The target is an IrrE N-terminal-like domain-containing protein from Bifidobacterium.

Target sequence: MIDIESLAWTWARVVTLPMEVGIQGAFDRDTSTIFLADDLSDVQRSCVLAHEISHAKHRDHGCYGHGSPMERRADMDAARLLINPFEYAAAEVVCDNAIWLARELNVMPYIVHAYREWLYEHPEKANNLCRFDYF

Starting antibody Fv, numbered sequentially along each chain: VH: EVQLVQSGAEVKKPGESLKISCKGSGYTFTNYLIGWVRQMPGKGLEWMGIIDTDDSQTRYSPSFQGQVTISADKSITTAYLQWSSLKASDTAMYYCARPDVTNYKNRYDLWGQGTLVTVSS VL: DIVMTQTPLSSPVTLGQPASISCRSSQSLYAPTKGNMLSWLQQRPGQPPRLLIYEASKRFSGVPDRFSGSGAGTDFTLKISRVEAEDVGVYYCMQLFQPLRTFGGGTKVEIK

Predicted starting complex, target first:
Amino acid sequence: MIDIESLAWTWARVVTLPMEVGIQGAFDRDTSTIFLADDLSDVQRSCVLAHEISHAKHRDHGCYGHGSPMERRADMDAARLLINPFEYAAAEVVCDNAIWLARELNVMPYIVHAYREWLYEHPEKANNLCRFDYF
Amino acid sequence: EVQLVQSGAEVKKPGESLKISCKGSGYTFTNYLIGWVRQMPGKGLEWMGIIDTDDSQTRYSPSFQGQVTISADKSITTAYLQWSSLKASDTAMYYCARPDVTNYKNRYDLWGQGTLVTVSS
Amino acid sequence: DIVMTQTPLSSPVTLGQPASISCRSSQSLYAPTKGNMLSWLQQRPGQPPRLLIYEASKRFSGVPDRFSGSGAGTDFTLKISRVEAEDVGVYYCMQLFQPLRTFGGGTKVEIK
Repeated sequence: MIDIESLAWTWARVVTLPMEVGIQGAFDRDTSTIFLADDLSDVQRSCVLAHEISHAKHRDHGCYGHGSPMERRADMDAARLLINPFEYAAAEVVCDNAIWLARELNVMPYIVHAYREWLYEHPEKANNLCRFDYF
Repeated sequence: EVQLVQSGAEVKKPGESLKISCKGSGYTFTNYLIGWVRQMPGKGLEWMGIIDTDDSQTRYSPSFQGQVTISADKSITTAYLQWSSLKASDTAMYYCARPDVTNYKNRYDLWGQGTLVTVSS
Repeated sequence: DIVMTQTPLSSPVTLGQPASISCRSSQSLYAPTKGNMLSWLQQRPGQPPRLLIYEASKRFSGVPDRFSGSGAGTDFTLKISRVEAEDVGVYYCMQLFQPLRTFGGGTKVEIK
């Protein structure tokens, strides 16, 4: 199993510190540093870190707004990193409520939403997971 | 068995192109990164760069940026190191290595056997 | 860039006697969640490098307990308590604190 913290140190230096209210994480391209708020839960920390890894790998500059293509990509990359597709498929058969899935998969709800968005854009991946179980 | 197997030794002339390979087997290739390390004759180790084998994102040492190309073909579980125009100073042993990003570590626990590249006029 | 400085350059050792190799980094390698991000590699003659020690002091699987690592921050040591013939080779420290990985210059251990 990939350790998100270890993966992050491949692409950036990781620093945990107090941050302004409403800021959970940031990536600084000039210093190749991921900053994480020091008051995150373990689940929040993992999700924010996985998001910032996407910025580090792509050497993104700035974070200008929610809904930007870079932010959307970062959420999808985080979802693909944090969610095992076989575990997701098994859990979704039991209950398809996004909040329930988030708790079952130990991620924040926005990660489940990002994962579903990725599956919608890649239907061959969704179909392969379901049909694989019936061989 | 988990292993990295590199392509064979190469003898080239300055100005020629070259692409050497590193094939991973016995593990899920796209779950790991592949790094490249140079060792010039009689010298130490130099980190060249790394690739994420799933999305092909790379990071290069500044000394090698623009000098080589690191790539991967995940369909055949193979990473590559490539020169468009070799120089005599490229004569060296080249190793691929897999950083272990599992077990709370980022460490280089798996190495290929090396590919000797000789560039002589 | 983190500069890694190894000493000595060469360490001739009588069989069965200890060897000690020093590595100093130009800045601290300590990360609160990862510890000291320093590895030791061994390269036997004609072979690829292999991992001996990670996180400054942790032995990798299959590495004999005569190898031990210590140190923190900027100063690190690899010790071989009783050198055997198979320990001949070059030893490198490697920092993993920054994405730009760097190695020490190497220390050759040989039997005198």

All structures and binding effects described here are computed, not measured.

## Heavy-chain Arg59Val

How does heavy-chain Arg59Val change affinity for the target?

Prediction: It probably lowers it sharply, so the starting design remains the running best. The arginine, in CDR-H2, rests against target Trp11 and hydrogen-bonds to the backbone of Trp11 and Ala56. A valine side chain cannot make those bonds, which may explain the loss, although the mutant could not be placed reliably on the target.

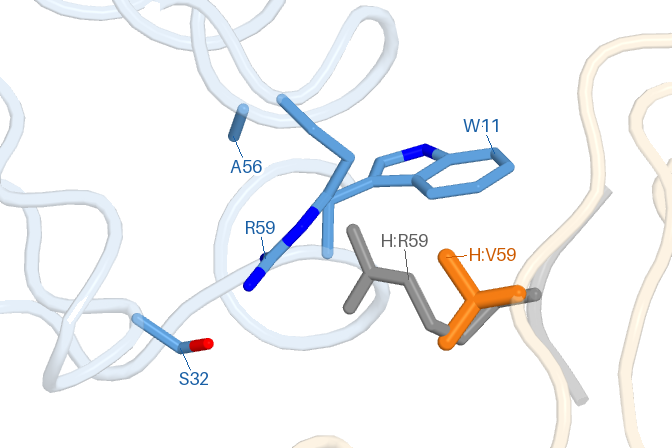
Heavy-chain Arg59Val, with the old side chain in gray, the new in orange, and target Trp11, Ser32, Ala56 and Arg59 in blue. In every panel, a dashed line is a polar contact in that particular model; the text follows the consensus of the predictions, so the two can differ.

## Heavy-chain Asp52Trp, light-chain Lys34Phe

Are heavy-chain Asp52Trp and light-chain Lys34Phe together harmful or helpful to the complex?

Prediction: Very harmful, and neither is kept. Asp52, in CDR-H2, touches target Trp11 and forms a salt bridge with Lys57. Lys34, in CDR-L1, hydrogen-bonds to target Ser6 and lies against Trp9. Bulky aromatics presumably sacrifice these polar links, but there is no trustworthy model of the new contacts.

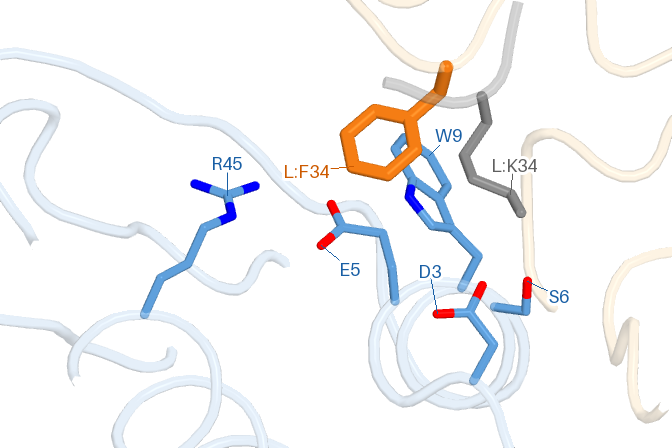
Light-chain Lys34Phe, overlaid on the earlier pose, near target Glu5, Ser6 and Trp9.

## Heavy-chain Gln57Ile and Pro99Asn

Will the target be bound less tightly after heavy-chain Gln57Ile and Pro99Asn?

Prediction: No, much more tightly, and this mutant becomes the running best. In CDR-H2, isoleucine keeps glutamine's contacts with target Lys57 and His58 and adds Trp11, whose ring suits a nonpolar neighbour. In CDR-H3, asparagine grazes target Thr10 where proline made no lasting contact, while heavy-chain Leu33 loses touch with Thr10. The gain could reflect better packing, a freer loop or both.

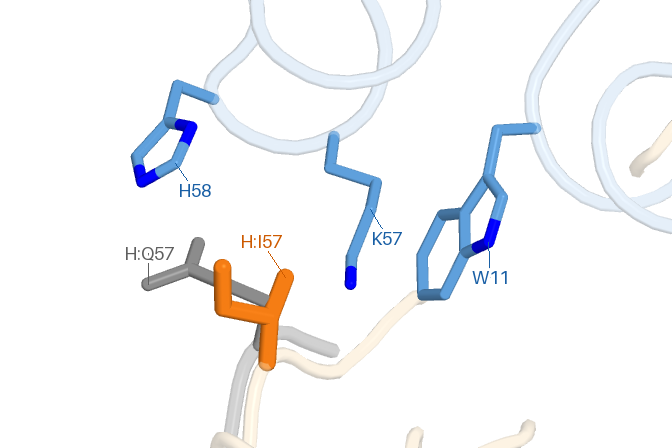
Heavy-chain Gln57Ile beside target Trp11, Lys57 and His58.

## Heavy-chain Asn99Phe and Tyr104Thr

What do heavy-chain Asn99Phe and Tyr104Thr do to the strength of the complex?

Prediction: They strengthen it, and both join the running best. Position 99 still only brushes target Thr10, and position 104 trades packing against target Asp3 for faint contact with Asp3 and Ser6. The benefit may come from CDR-H3 settling differently: heavy-chain Val101 now reaches target Ile2, and heavy-chain Asn106 leans on target Ser6. Light-chain Arg101, however, loses its bond to the target's Trp9 backbone.

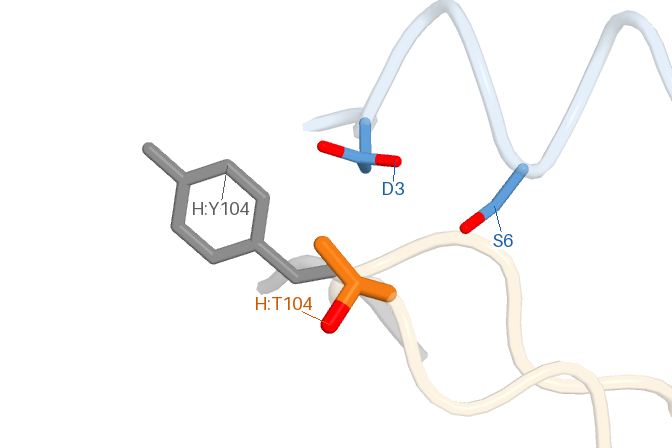
Heavy-chain Tyr104Thr with target Asp3 and Ser6.

## Light-chain Met37Ile and Pro99Leu

How do light-chain Met37Ile and Pro99Leu change affinity?

Prediction: They probably lower it greatly, and both are dropped. The shorter, branched isoleucine loses methionine's contact with target Trp9. In CDR-L3, leucine retains proline's contacts with target Thr10 and Trp11 but not Ala12. Heavy-chain Val101 also loses its backbone bond to target Asp3, suggesting a wider shift that new salt bridges elsewhere do not offset.

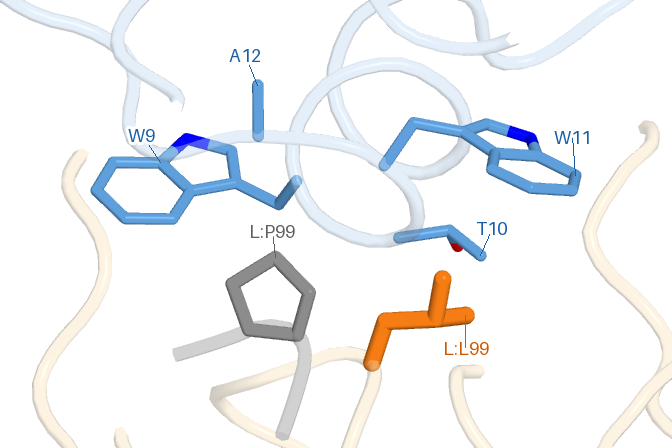
Light-chain Pro99Leu alongside target Trp9, Thr10, Trp11 and Ala12.

## Heavy-chain Asp52Gln and Asn106Ser

Do heavy-chain Asp52Gln and Asn106Ser harm or help the complex?

Prediction: Neither; the pair is roughly neutral and is not adopted. Glutamine hydrogen-bonds to target Trp11 and Lys57, perhaps making up for aspartate's salt bridge. Serine gives up asparagine's hydrogen bond to target Ser6 and only skims it. Both substitutions may be mild, or their effects may cancel.

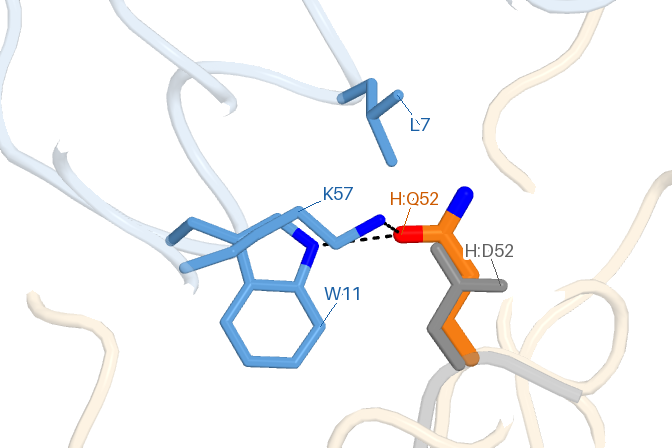
Heavy-chain Asp52Gln with target Leu7, Trp11 and Lys57.

## Heavy-chain Arg59His, light-chain Ala31Val

Will the target be held less tightly after heavy-chain Arg59His and light-chain Ala31Val?

Prediction: Yes, far less tightly, so the running best stands. Histidine stays against target Trp11 and replaces a like-charge encounter with target Arg59 with a hydrogen bond. That sounds favorable, but the bond to the target's Ala56 backbone disappears. Valine touches target Trp9, as alanine did. A need for arginine's reach would fit both this result and Arg59Val, though Ala31Val may contribute.

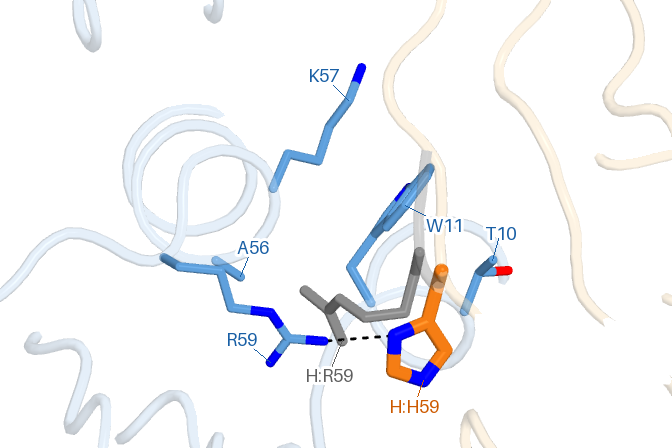
Heavy-chain Arg59His among target Trp11, Ala56, Lys57 and Arg59.

## Heavy-chain Ile57Trp, light-chain Lys34Tyr

What do heavy-chain Ile57Trp and light-chain Lys34Tyr do to the complex?

Prediction: They weaken it greatly and are discarded. Tryptophan keeps isoleucine's partners and adds a bond to the target's Lys57 backbone. Tyrosine stays on target Trp9, reaches Val14 and bonds to Glu5 instead of Ser6, while light-chain Thr33 loses its own bond to that glutamate. These contacts do not readily explain so large a drop: touching more of the target need not mean fitting better.

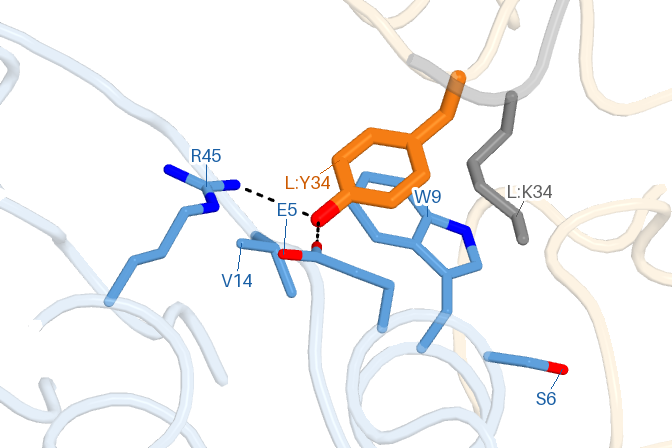
Light-chain Lys34Tyr with target Glu5, Ser6, Trp9 and Val14.

## Heavy-chain Val101Met, light-chain Ala31Val

How does affinity respond to heavy-chain Val101Met with light-chain Ala31Val?

Prediction: It probably falls steeply, leaving the running best unchanged. Heavy-chain Val101 nestles among target Ile2, Ser6 and Leu7 and bonds backbone to backbone with Asp3. Methionine retains only Leu7. Light-chain Val31 still meets target Trp9, but light-chain Lys34 and Met37 no longer do. Either disturbance could be responsible.

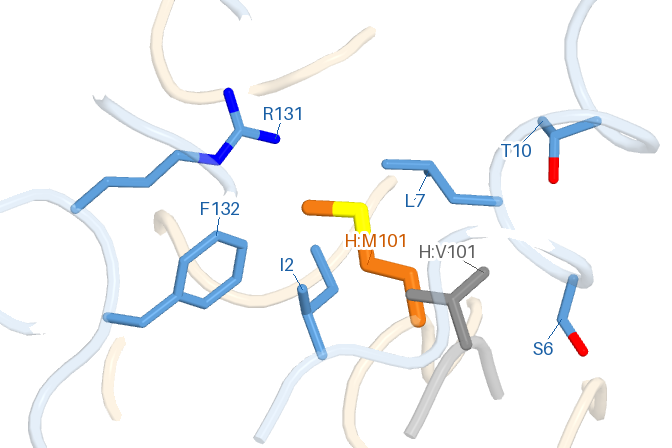
Heavy-chain Val101Met near target Ile2, Ser6, Leu7 and Thr10.

## Light-chain Ala31Leu and Lys34Val

Is combining light-chain Ala31Leu and Lys34Val harmful or helpful?

Prediction: Strongly harmful, so neither is carried forward. Leucine maintains contact with target Trp9, but valine loses lysine's links to target Ser6 and Trp9 and rests on Glu5. Light-chain Met37 also parts from that tryptophan. A larger residue at position 31 may push its neighbours off the ring, though no mutant tests this alone.

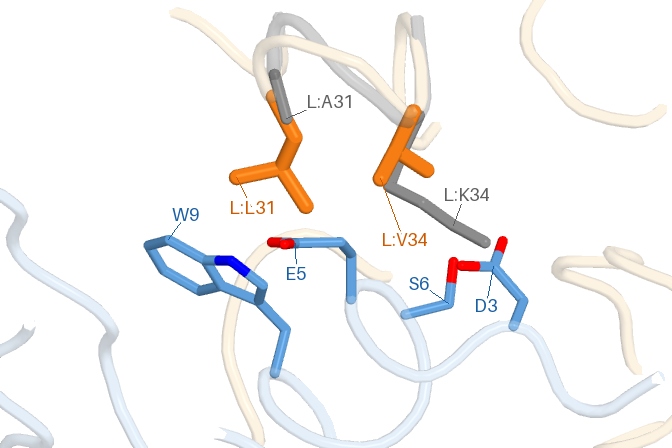
Light-chain Lys34Val and Ala31Leu near target Glu5, Ser6 and Trp9, with the old binder overlaid on the new pose.

## Light-chain Gln98Asp

Will the target be bound less tightly after light-chain Gln98Asp?

Prediction: No, more tightly, making this the running best. The glutamine, in CDR-L3, had no stable target partner. Aspartate lies against target Arg13 and forms a salt bridge with it, and light-chain Gln27 gains a hydrogen bond to the same arginine. This substitution stands alone, and charge pairing is the likely reason for its effect.

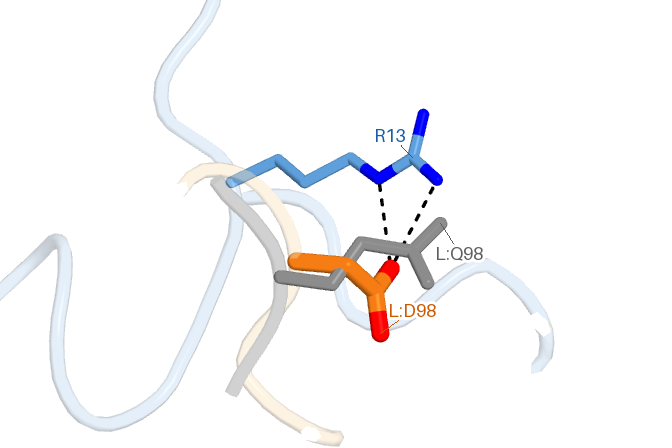
Light-chain Gln98Asp beside target Arg13.

## Heavy-chain Val101Gly

What does heavy-chain Val101Gly do to the strength of the complex?

Prediction: It weakens it, so valine stays. Glycine loses target Ile2 and Ser6 and scarcely reaches Leu7. Heavy-chain Thr102 takes over the backbone bond to target Asp3 but leaves Met1, and heavy-chain Lys105 loses its bond to target Ser6. Together with the methionine mutant, this suggests that the site suits a compact, branched side chain.

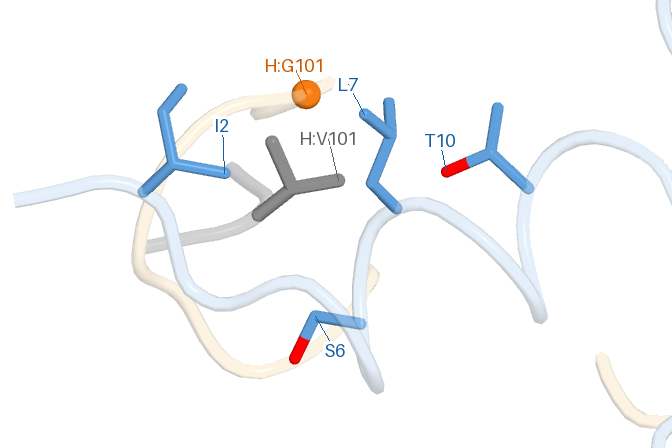
Heavy-chain Val101Gly with target Ile2, Ser6, Leu7 and Thr10.

## Heavy-chain Thr104Gly and Lys105Asn

How do heavy-chain Thr104Gly and Lys105Asn change affinity?

Prediction: They probably leave it about the same, and the running best is retained. Both positions hydrogen-bond to target Ser6 through their backbones, before and after. Such bonds need no particular side chain, which may explain the tolerance.

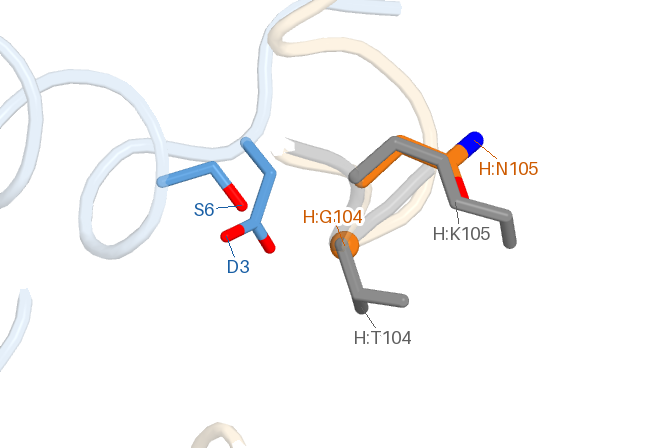
Heavy-chain Thr104Gly and Lys105Asn near target Asp3 and Ser6.

## Light-chain Thr33Arg

Is light-chain Thr33Arg harmful or helpful to the complex?

Prediction: Neither; it is roughly neutral and is not kept. In CDR-L1, arginine replaces threonine's hydrogen bond to target Glu5 with a salt bridge, but also approaches the positive charge of target Arg45. Attraction and repulsion may cancel.

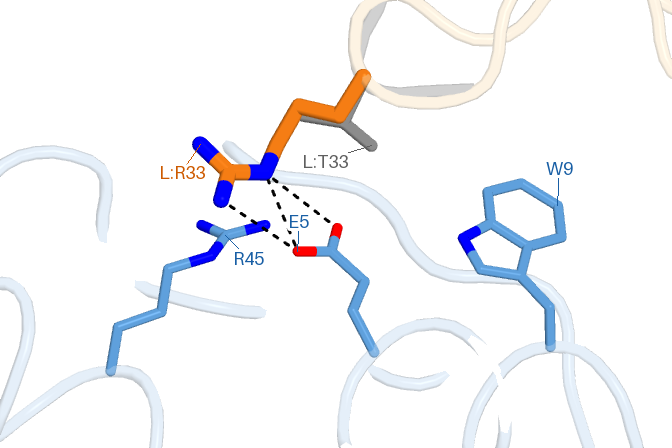
Light-chain Thr33Arg with target Glu5, Trp9 and Arg45.

## What the predictions favor

The best design overall carries heavy-chain Gln57Ile, Pro99Phe and Tyr104Thr with light-chain Gln98Asp, and is predicted to bind far better than the start.

Its sequence: VH: EVQLVQSGAEVKKPGESLKISCKGSGYTFTNYLIGWVRQMPGKGLEWMGIIDTDDSITRYSPSFQGQVTISADKSITTAYLQWSSLKASDTAMYYCARFDVTNTKNRYDLWGQGTLVTVSS VL: DIVMTQTPLSSPVTLGQPASISCRSSQSLYAPTKGNMLSWLQQRPGQPPRLLIYEASKRFSGVPDRFSGSGAGTDFTLKISRVEAEDVGVYYCMQLFDPLRTFGGGTKVEIK

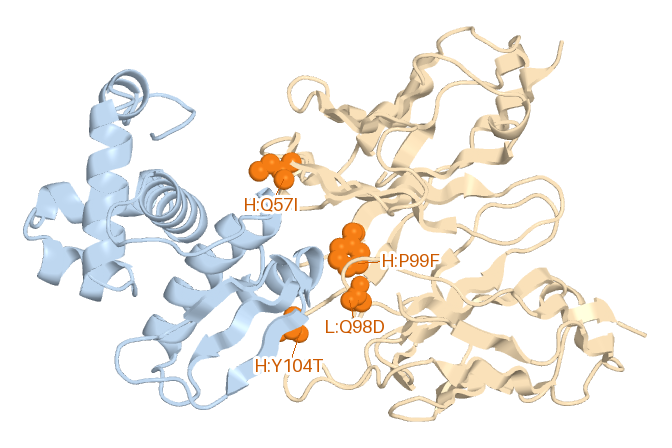
The final complex, with the target pale blue, the binder pale orange and side chains that differ from the start as orange spheres.

The predictions favor a binder that surrounds target Trp9 and Trp11. Around target Trp11 and Lys57, they favor heavy-chain Arg59 reaching the target backbone, a medium-sized nonpolar residue at heavy-chain 57, and an acidic or hydrogen-bonding one at heavy-chain 52. Around target Trp9, they favor a small light-chain Ala31 with long, flexible light-chain Lys34 and Met37.

The target's N-terminal stretch appears best served by heavy-chain Val101, and target Arg13 by an aspartate at light-chain 98. Heavy-chain 104 and 105 use their backbones and allow some variation.

The predictions argue against shortening heavy-chain Arg59 or removing the side chain of heavy-chain Val101. With less certainty, because the substitutions came in pairs, they also disfavor tryptophan at heavy-chain 52 or 57, methionine at heavy-chain 101, enlarging light-chain Ala31, and replacing light-chain Lys34, Met37 or Pro99. A new charge looks most useful where it meets an opposite charge without a like one close by.